# Fitting a nanobody to HapK

A proline sits in an exposed loop of HapK, a REDY-like protein from Cellvibrionales, offering a nonpolar ring among largely polar neighbours. HapK is our target, and the binder is a nanobody.

Target sequence: MTTIVVLFNLKDGVDQDEYEQWARTVDIPSVRRLNGCGGFDVLRTQGLLNGSPDAPYSYVELIRVNSMDDFMAAVGAPAAQDVAAQFREFADGATFMVTESIE

Starting binder: QVQLVESGGGVVQPGRSLRLSCAASGFKFRGRPSGWYRQAPGKQRELVASISSDGSLTNYADSVKGRFTISRDNSKNTMYLQMNSLKPEDTAVYYCATRRAGTRTPDGNLHWGQGTQVTVSS

In silico complex, binder last:
Amino acid sequence: MTTIVVLFNLKDGVDQDEYEQWARTVDIPSVRRLNGCGGFDVLRTQGLLNGSPDAPYSYVELIRVNSMDDFMAAVGAPAAQDVAAQFREFADGATFMVTESIE
Amino acid sequence: QVQLVESGGGVVQPGRSLRLSCAASGFKFRGRPSGWYRQAPGKQRELVASISSDGSLTNYADSVKGRFTISRDNSKNTMYLQMNSLKPEDTAVYYCATRRAGTRTPDGNLHWGQGTQVTVSS
């Protein structure tokens, strides 16, 4: 099972409520409709497990991918690229990691 | 701009209570993991209490567990530390802190308040 893990913070000056409203109404529905996508979650960090508020990333995205070929083709479409461009206006240098399940 | 202001510090006798407040301006506490730190003279700054971004999880240093309570009122954009059964070893400057929205700066991932002095002595 392939999962794309995205780690990011928001740019300085970005309104957190505005980003999250955009994510709920634009990003999440758009990504979930892409061919090859098996699920999509946007997670807000609550803090480190040891209790520290000093987490390295404020947000995590999990993109479940059923077919990488279908998914990569789908993200190339103009509408998907428009959403990706909007994400880059909010995010401060996101890290995308392609992962596979151990098991 | 973005600012955290602590209040409620002072000089008290052992066994007494104090309540610290941390008012935020220029941003909202809601959605940000936050905490109270303290620093005694010659010591490193230490985490005393923390509260998760939605307020559902709290954590305490062993030295204050059972005596201190962290809370947050998002409608007032304020975080609190209730300090009961104060001891001389609680004497320190107390700082509130919250997670920055953006990428880590040289000062770390937290915004810091200016601090408020708490002195516990006879």

Every structure here is predicted, and every effect comes from comparing computed interfaces rather than from measurement. Numbering runs sequentially along each chain, not by an antibody scheme, and all replacements are in the binder.

Initially, binder P33, L47 and L110 surround that proline, target P53. The binder's CDR1 loop pairs charges with target D17, CDR2 meets target Q46 and G51, and CDR3 reaches target N9, L10, D54 and D92.

## Step 1

As a result of G31->A and G102->L, predicted affinity decreases sharply. Binder G31 lightly touches target Q16 and R44, and binder G102 grazes target N9, L10 and D12. The variant cannot be placed reliably, so crowding is only a guess.

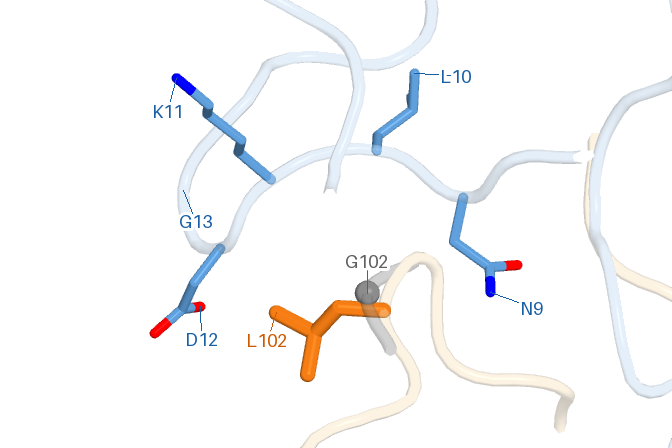
G102->L beside target N9, L10 and D12, with the old side chain gray, the new one orange and target residues blue. In every panel, a dashed line is a polar contact in that particular model; a bond that most other predictions lack is treated as absent in the text.

## Step 2

After A101->V and T103->G, modelled binding improves. Valine keeps the backbone hydrogen bond with target L10 and adds packing against target L10 and Q16, while glycine gives up threonine's bonding to target D92. The added packing may outweigh that loss, though neither replacement is tested alone. Both carry forward.

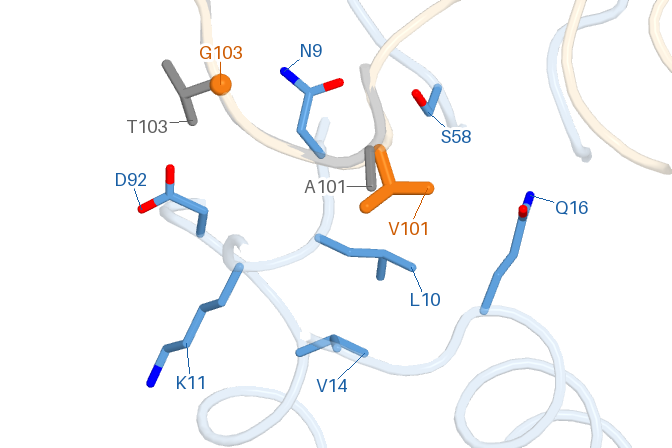
A101->V and T103->G with target L10, Q16 and D92.

## Step 3

Judged against the best design so far, the variant with R30->G and L110->H has a far looser predicted hold. Binder R30 forms a salt bridge with target D17, and binder L110 rests on target P53 and D54. No dependable arrangement emerges afterwards; polar histidine may suit the proline poorly.

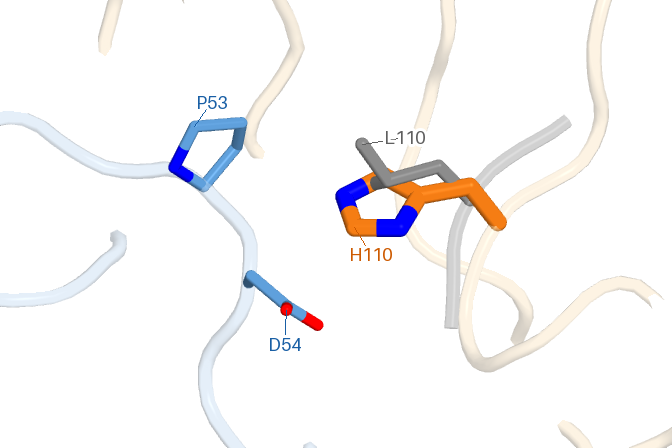
L110->H with target P53 and D54.

## Step 4

With S53->L, R99->F and R100->K, the binder is expected to bind far less avidly than the best design so far. Beforehand, binder S53 hydrogen-bonds to target T45 and Q46, binder R99 bonds to target N9, A55 and P56, and binder R100 pairs with target D12. The new geometry is uncertain, but leucine and phenylalanine side chains cannot supply such bonds.

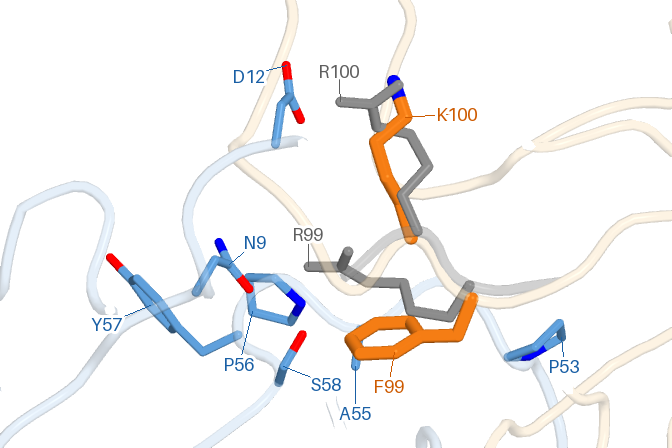
R99->F and R100->K with target N9, D12, A55 and P56.

## Step 5

K28->S and S53->I cause a large decrease in computed affinity. They remove the charge that pairs with target D17 and the hydroxyl that bonds to the backbone of target T45. Either loss could matter, as the variant has no trustworthy placement.

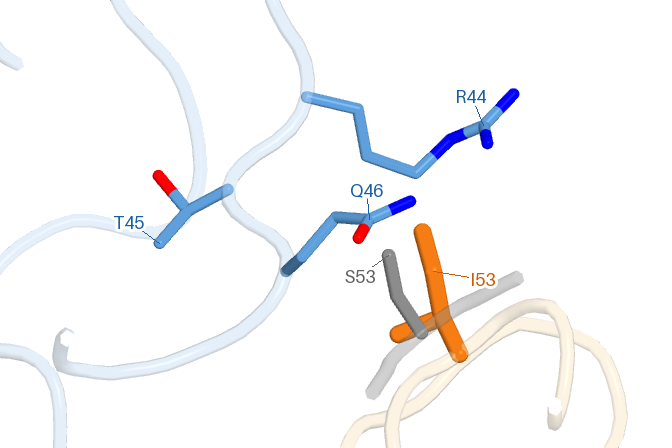
S53->I with target R44, T45 and Q46.

## Step 6

After R30->Q, P33->I and N59->Y, predicted binding deteriorates. Glutamine drops the salt bridge to target D17, tyrosine trades a bond to the backbone of target N50 for packing, and binder S52 stops bonding to target Q46. Isoleucine adds contact with target T45, apparently too little to compensate.

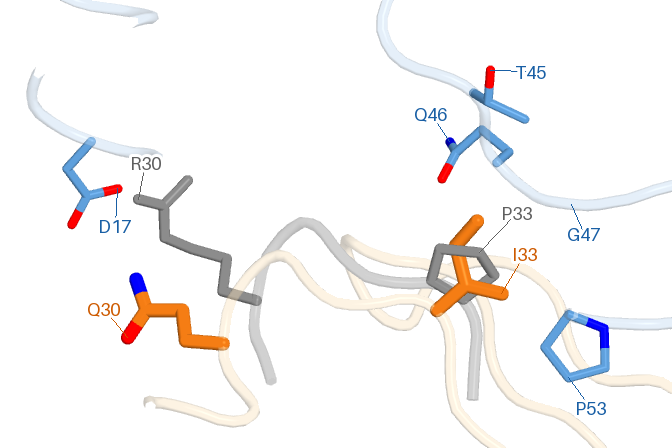
P33->I and R30->Q with target D17, T45, Q46 and P53.

## Step 7

With S50->I and S53->R, the modelled hold is far looser than that of the best design so far. Both serines hydrogen-bond to the target backbone, at G51 and T45 respectively. Bulkier residues may not fit so close to it, although the new complex is too uncertain to tell.

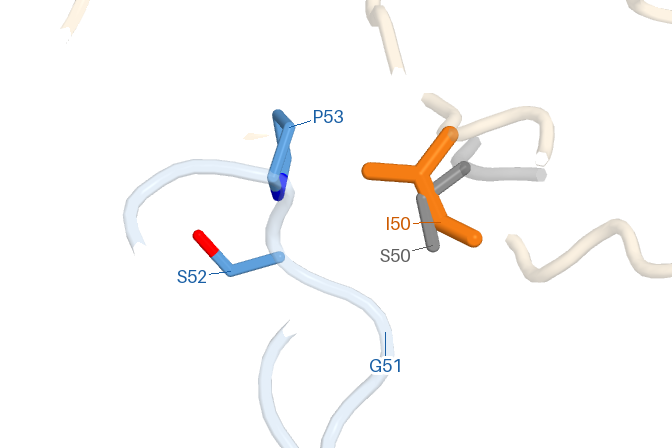
S50->I with target G51, S52 and P53.

## Step 8

The binder with S52->Q and G103->K is predicted to bind less avidly. Glutamine still lies against target Q46 but loses serine's hydrogen bond to it, while lysine packs against target D92 without forming a salt bridge. Extra length seems to buy little.

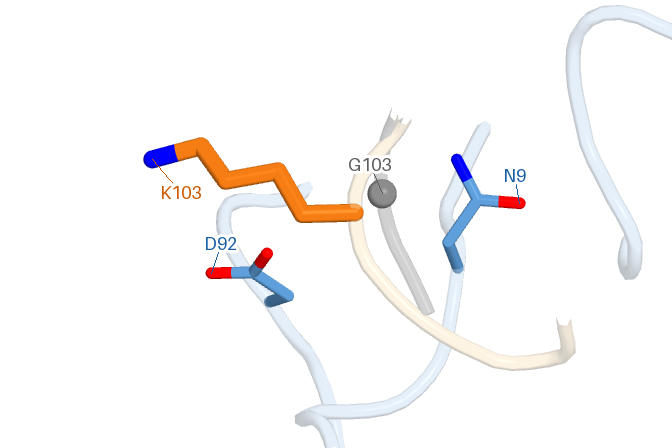
G103->K with target N9 and D92.

## Step 9

As a result of R32->K, S50->K and G102->K, computed affinity falls steeply. Binder R32 and G102 make only glancing contact, while binder S50 bonds to the backbone of target G51. The lysine variant has no convincing position, leaving the cause unresolved.

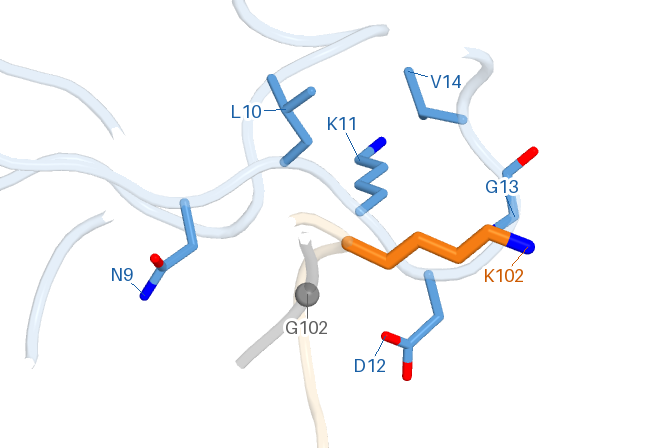
G102->K, laid onto the earlier design's pose, with target N9, L10 and D12.

## Step 10

After R30->N, G31->L and S52->G, predicted binding improves. Where glycine offers a backbone bond to target Q16, leucine spreads across target Q16, D17, E20 and R44, plausibly using the carbon stems of these polar residues. Asparagine gives up the salt bridge to target D17 but also removes a positive charge near target R44.

Binder positions 52 and 54 lose hydrogen bonds to target Q46. Meanwhile binder R32 gains one to target Q16, and binder S53 shifts its bonding from target T45 toward R44 and Q46. All three replacements carry forward.

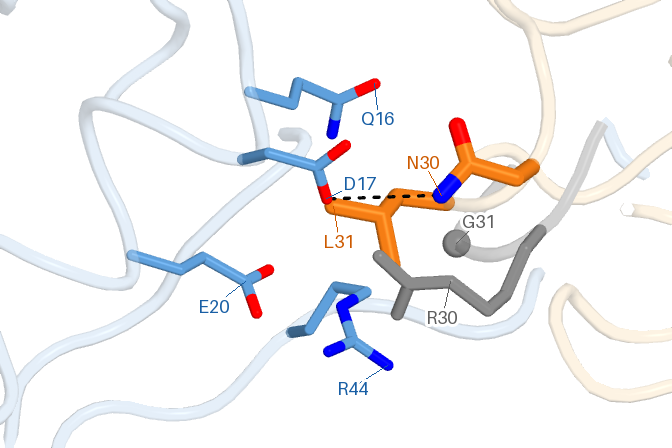
G31->L and R30->N with target Q16, D17, E20 and R44.

## Step 11

Against the best design so far, the variant with R32->E, S53->L and G102->A has a much looser computed hold. The outgoing residues bond to target Q16, to target R44 and Q46, and to target L10, respectively. Their successors cannot be located confidently, but losing binder S53 is a recurring suspect.

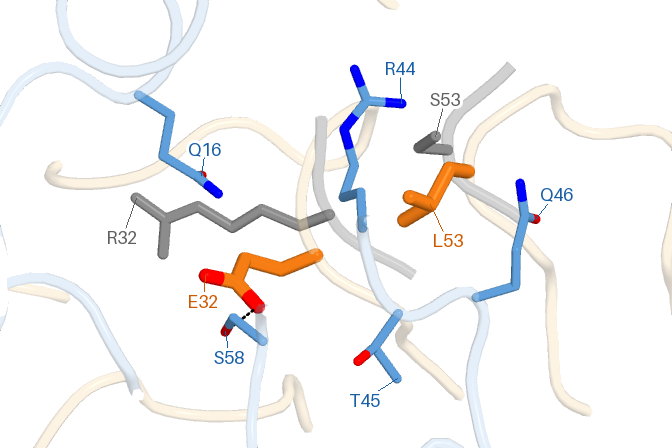
S53->L and R32->E with target Q16, R44 and Q46.

## Step 12

With K28->M, S50->Q and R99->L, the binder is expected to bind less avidly. Packing replaces the salt bridge to target D17 and the hydrogen bonding to target G51, N9, A55 and P56. CDR3 finds other bonds to target S58 and N9, seemingly too little to make up the loss.

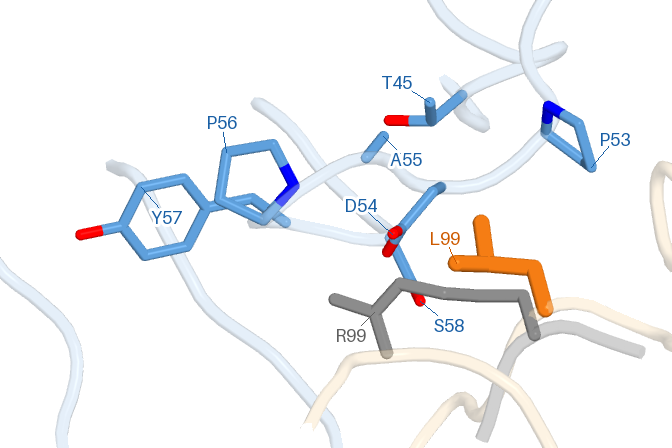
R99->L with target D54, A55 and P56.

## Step 13

As a result of F29->L and S56->D, predicted affinity increases. Neither position touches the target consistently, before or after, so the effect is probably indirect. Binder K28 gains a salt bridge to target D15, binder L31 a backbone bond to target Q16, and binder S53 packing against target R44, while some contacts with target Q16, E20 and Q46 lapse. Both replacements carry forward.

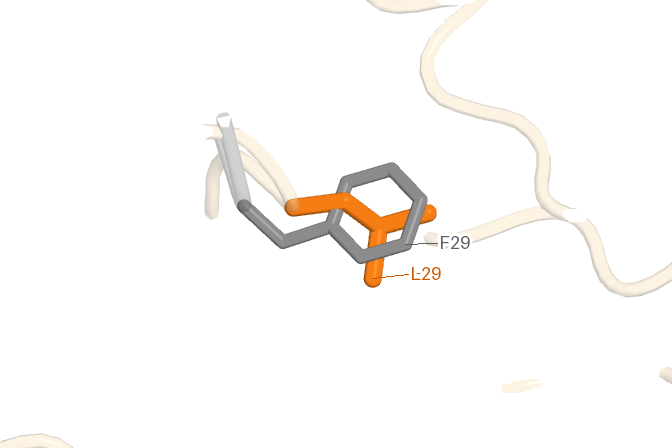
F29->L, with no target residue near enough to draw.

## Step 14

After G52->L and N59->K, modelled binding deteriorates. Leucine leans on target Q46, and lysine gains a bond to the backbone of target L49. However, binder S53 loses contacts with target R44 and T45, and binder L31 its bond to target Q16, suggesting that the added bulk unseats other residues.

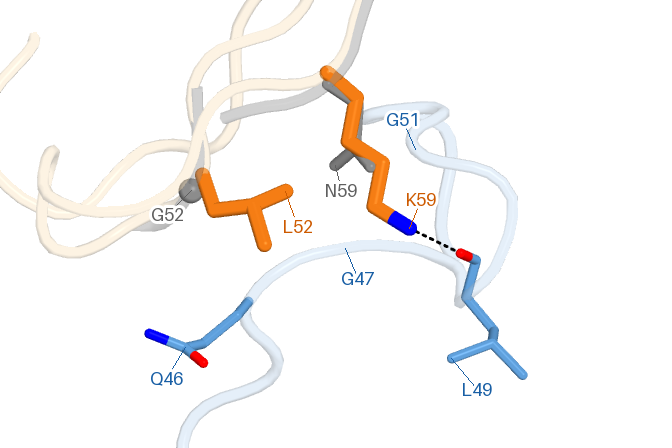
N59->K and G52->L with target Q46, L49 and G51.

## Step 15

With the reversions L31->G and G52->S, the predicted hold is far looser than that of the best design so far. Glycine keeps the backbone bond to target Q16 but loses leucine's packing against target Q16, D17 and R44; serine touches target Q46 without bonding. This suggests that binder L31, G52 or both contribute to step 10's gain.

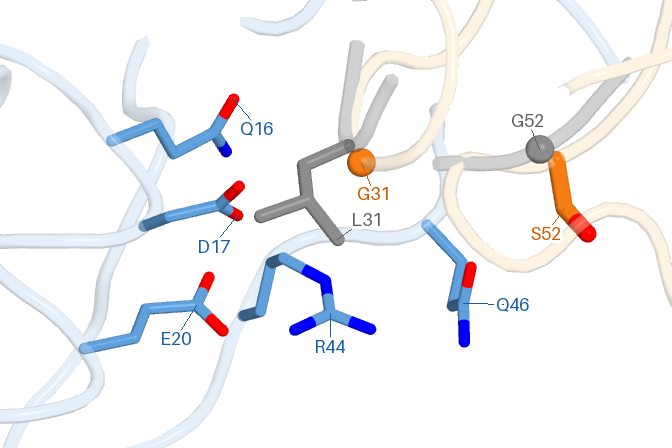
L31->G and G52->S with target Q16, D17, R44 and Q46.

## Step 16

The binder with L31->N and P33->E is predicted to bind far less avidly. Asparagine bonds to target D17 but packs less broadly than leucine. Glutamate keeps proline's neighbours, target Q46 and P53, and adds T45. Partly burying an unpaired charge there may be costly.

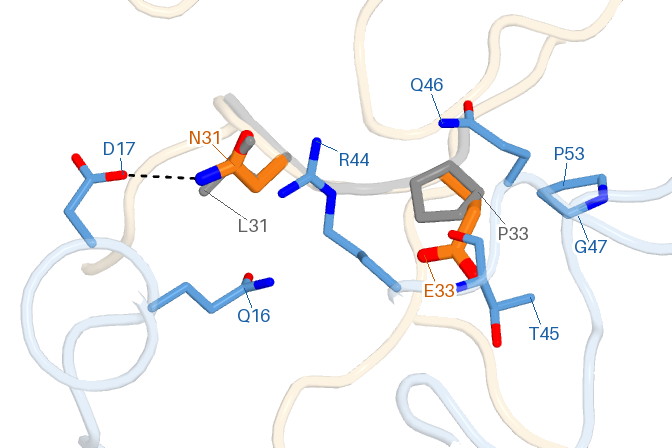
L31->N and P33->E with target D17, R44, Q46 and P53.

## Step 17

With L31->P, G52->F and V101->I, computed affinity decreases. Phenylalanine reaches across target Q46, G47 and G51 to P53, and isoleucine adds packing against target L10. Those gains appear outweighed: proline loses the backbone bond to target Q16, binder K28 releases target D15, and binder S53 releases target R44.

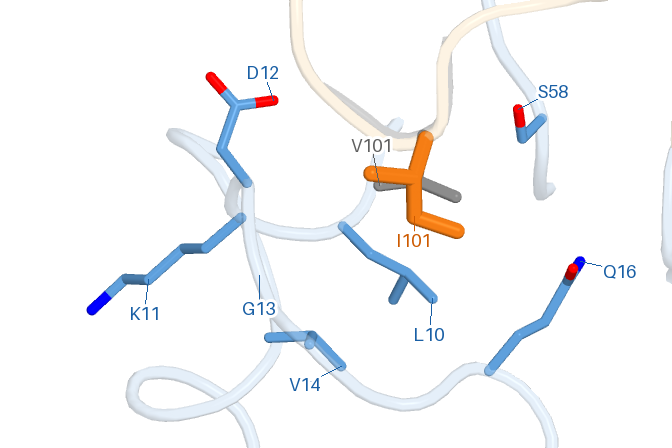
V101->I with target L10 and Q16.

## Step 18

After L31->P and R99->L, predicted binding deteriorates greatly. Proline again forfeits the bond to target Q16 and the packing against target D17. Binder L99 touches target A55 but cannot reproduce arginine's hydrogen bonds, which probably compounds the damage.

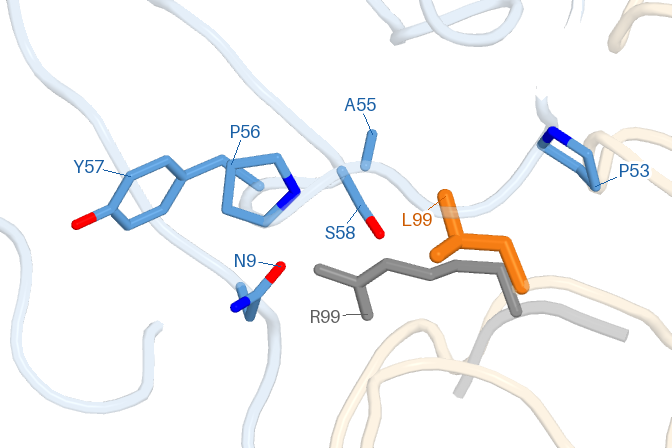
R99->L with target N9, A55 and P56.

## Step 19

Judged against the best design so far, the variant with L31->G and R99->K has a looser modelled hold. Leucine's packing disappears, and lysine keeps the bond to target N9 but not those to the backbone of target A55 and P56. Charge alone may not substitute for arginine's branched hydrogen-bonding head, though the glycine could also explain the decline.

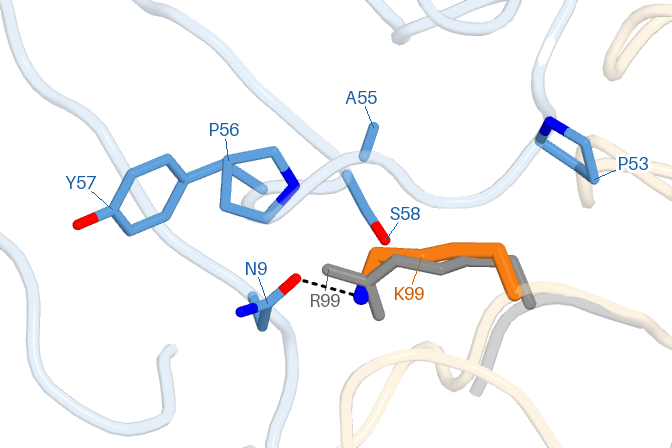
R99->K with target N9, A55 and Y57.

## What HapK wants from a binder

The overall best design comes from step 13: QVQLVESGGGVVQPGRSLRLSCAASGFKLNLRPSGWYRQAPGKQRELVASIGSDGDLTNYADSVKGRFTISRDNSKNTMYLQMNSLKPEDTAVYYCATRRVGGRTPDGNLHWGQGTQVTVSS

It carries F29->L, R30->N, G31->L, S52->G, S56->D, A101->V and T103->G. Its predicted binding is far better than the starting design's, with moderate confidence in the interface.

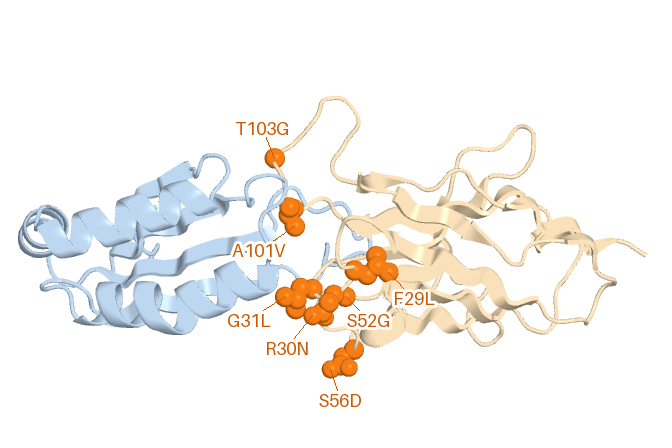
The final complex, with the target pale blue, the binder pale orange and side chains that differ from the start as orange spheres.

Because every step combines replacements, preferences at single positions remain inferences. The predictions favor moderate nonpolar side chains where they can pack: binder L31 across target Q16, D17 and R44, binder V101 beside target L10 and Q16, and binder P33 and L110, with framework Y37 and L47, around target P53.

They also favor specific polar partners: binder K28 for target D15 and D17, small hydroxyls at binder 50 and 53 for target G51 and R44 to Q46, and binder R99 for target N9, A55 and P56. Binder N109, never varied, bonds to target D54 and A55.

The predictions argue against bulk at binder 50, 52, 53 and 102, against shrinking or polarizing binder L31, and against trading established hydrogen bonds for packing alone.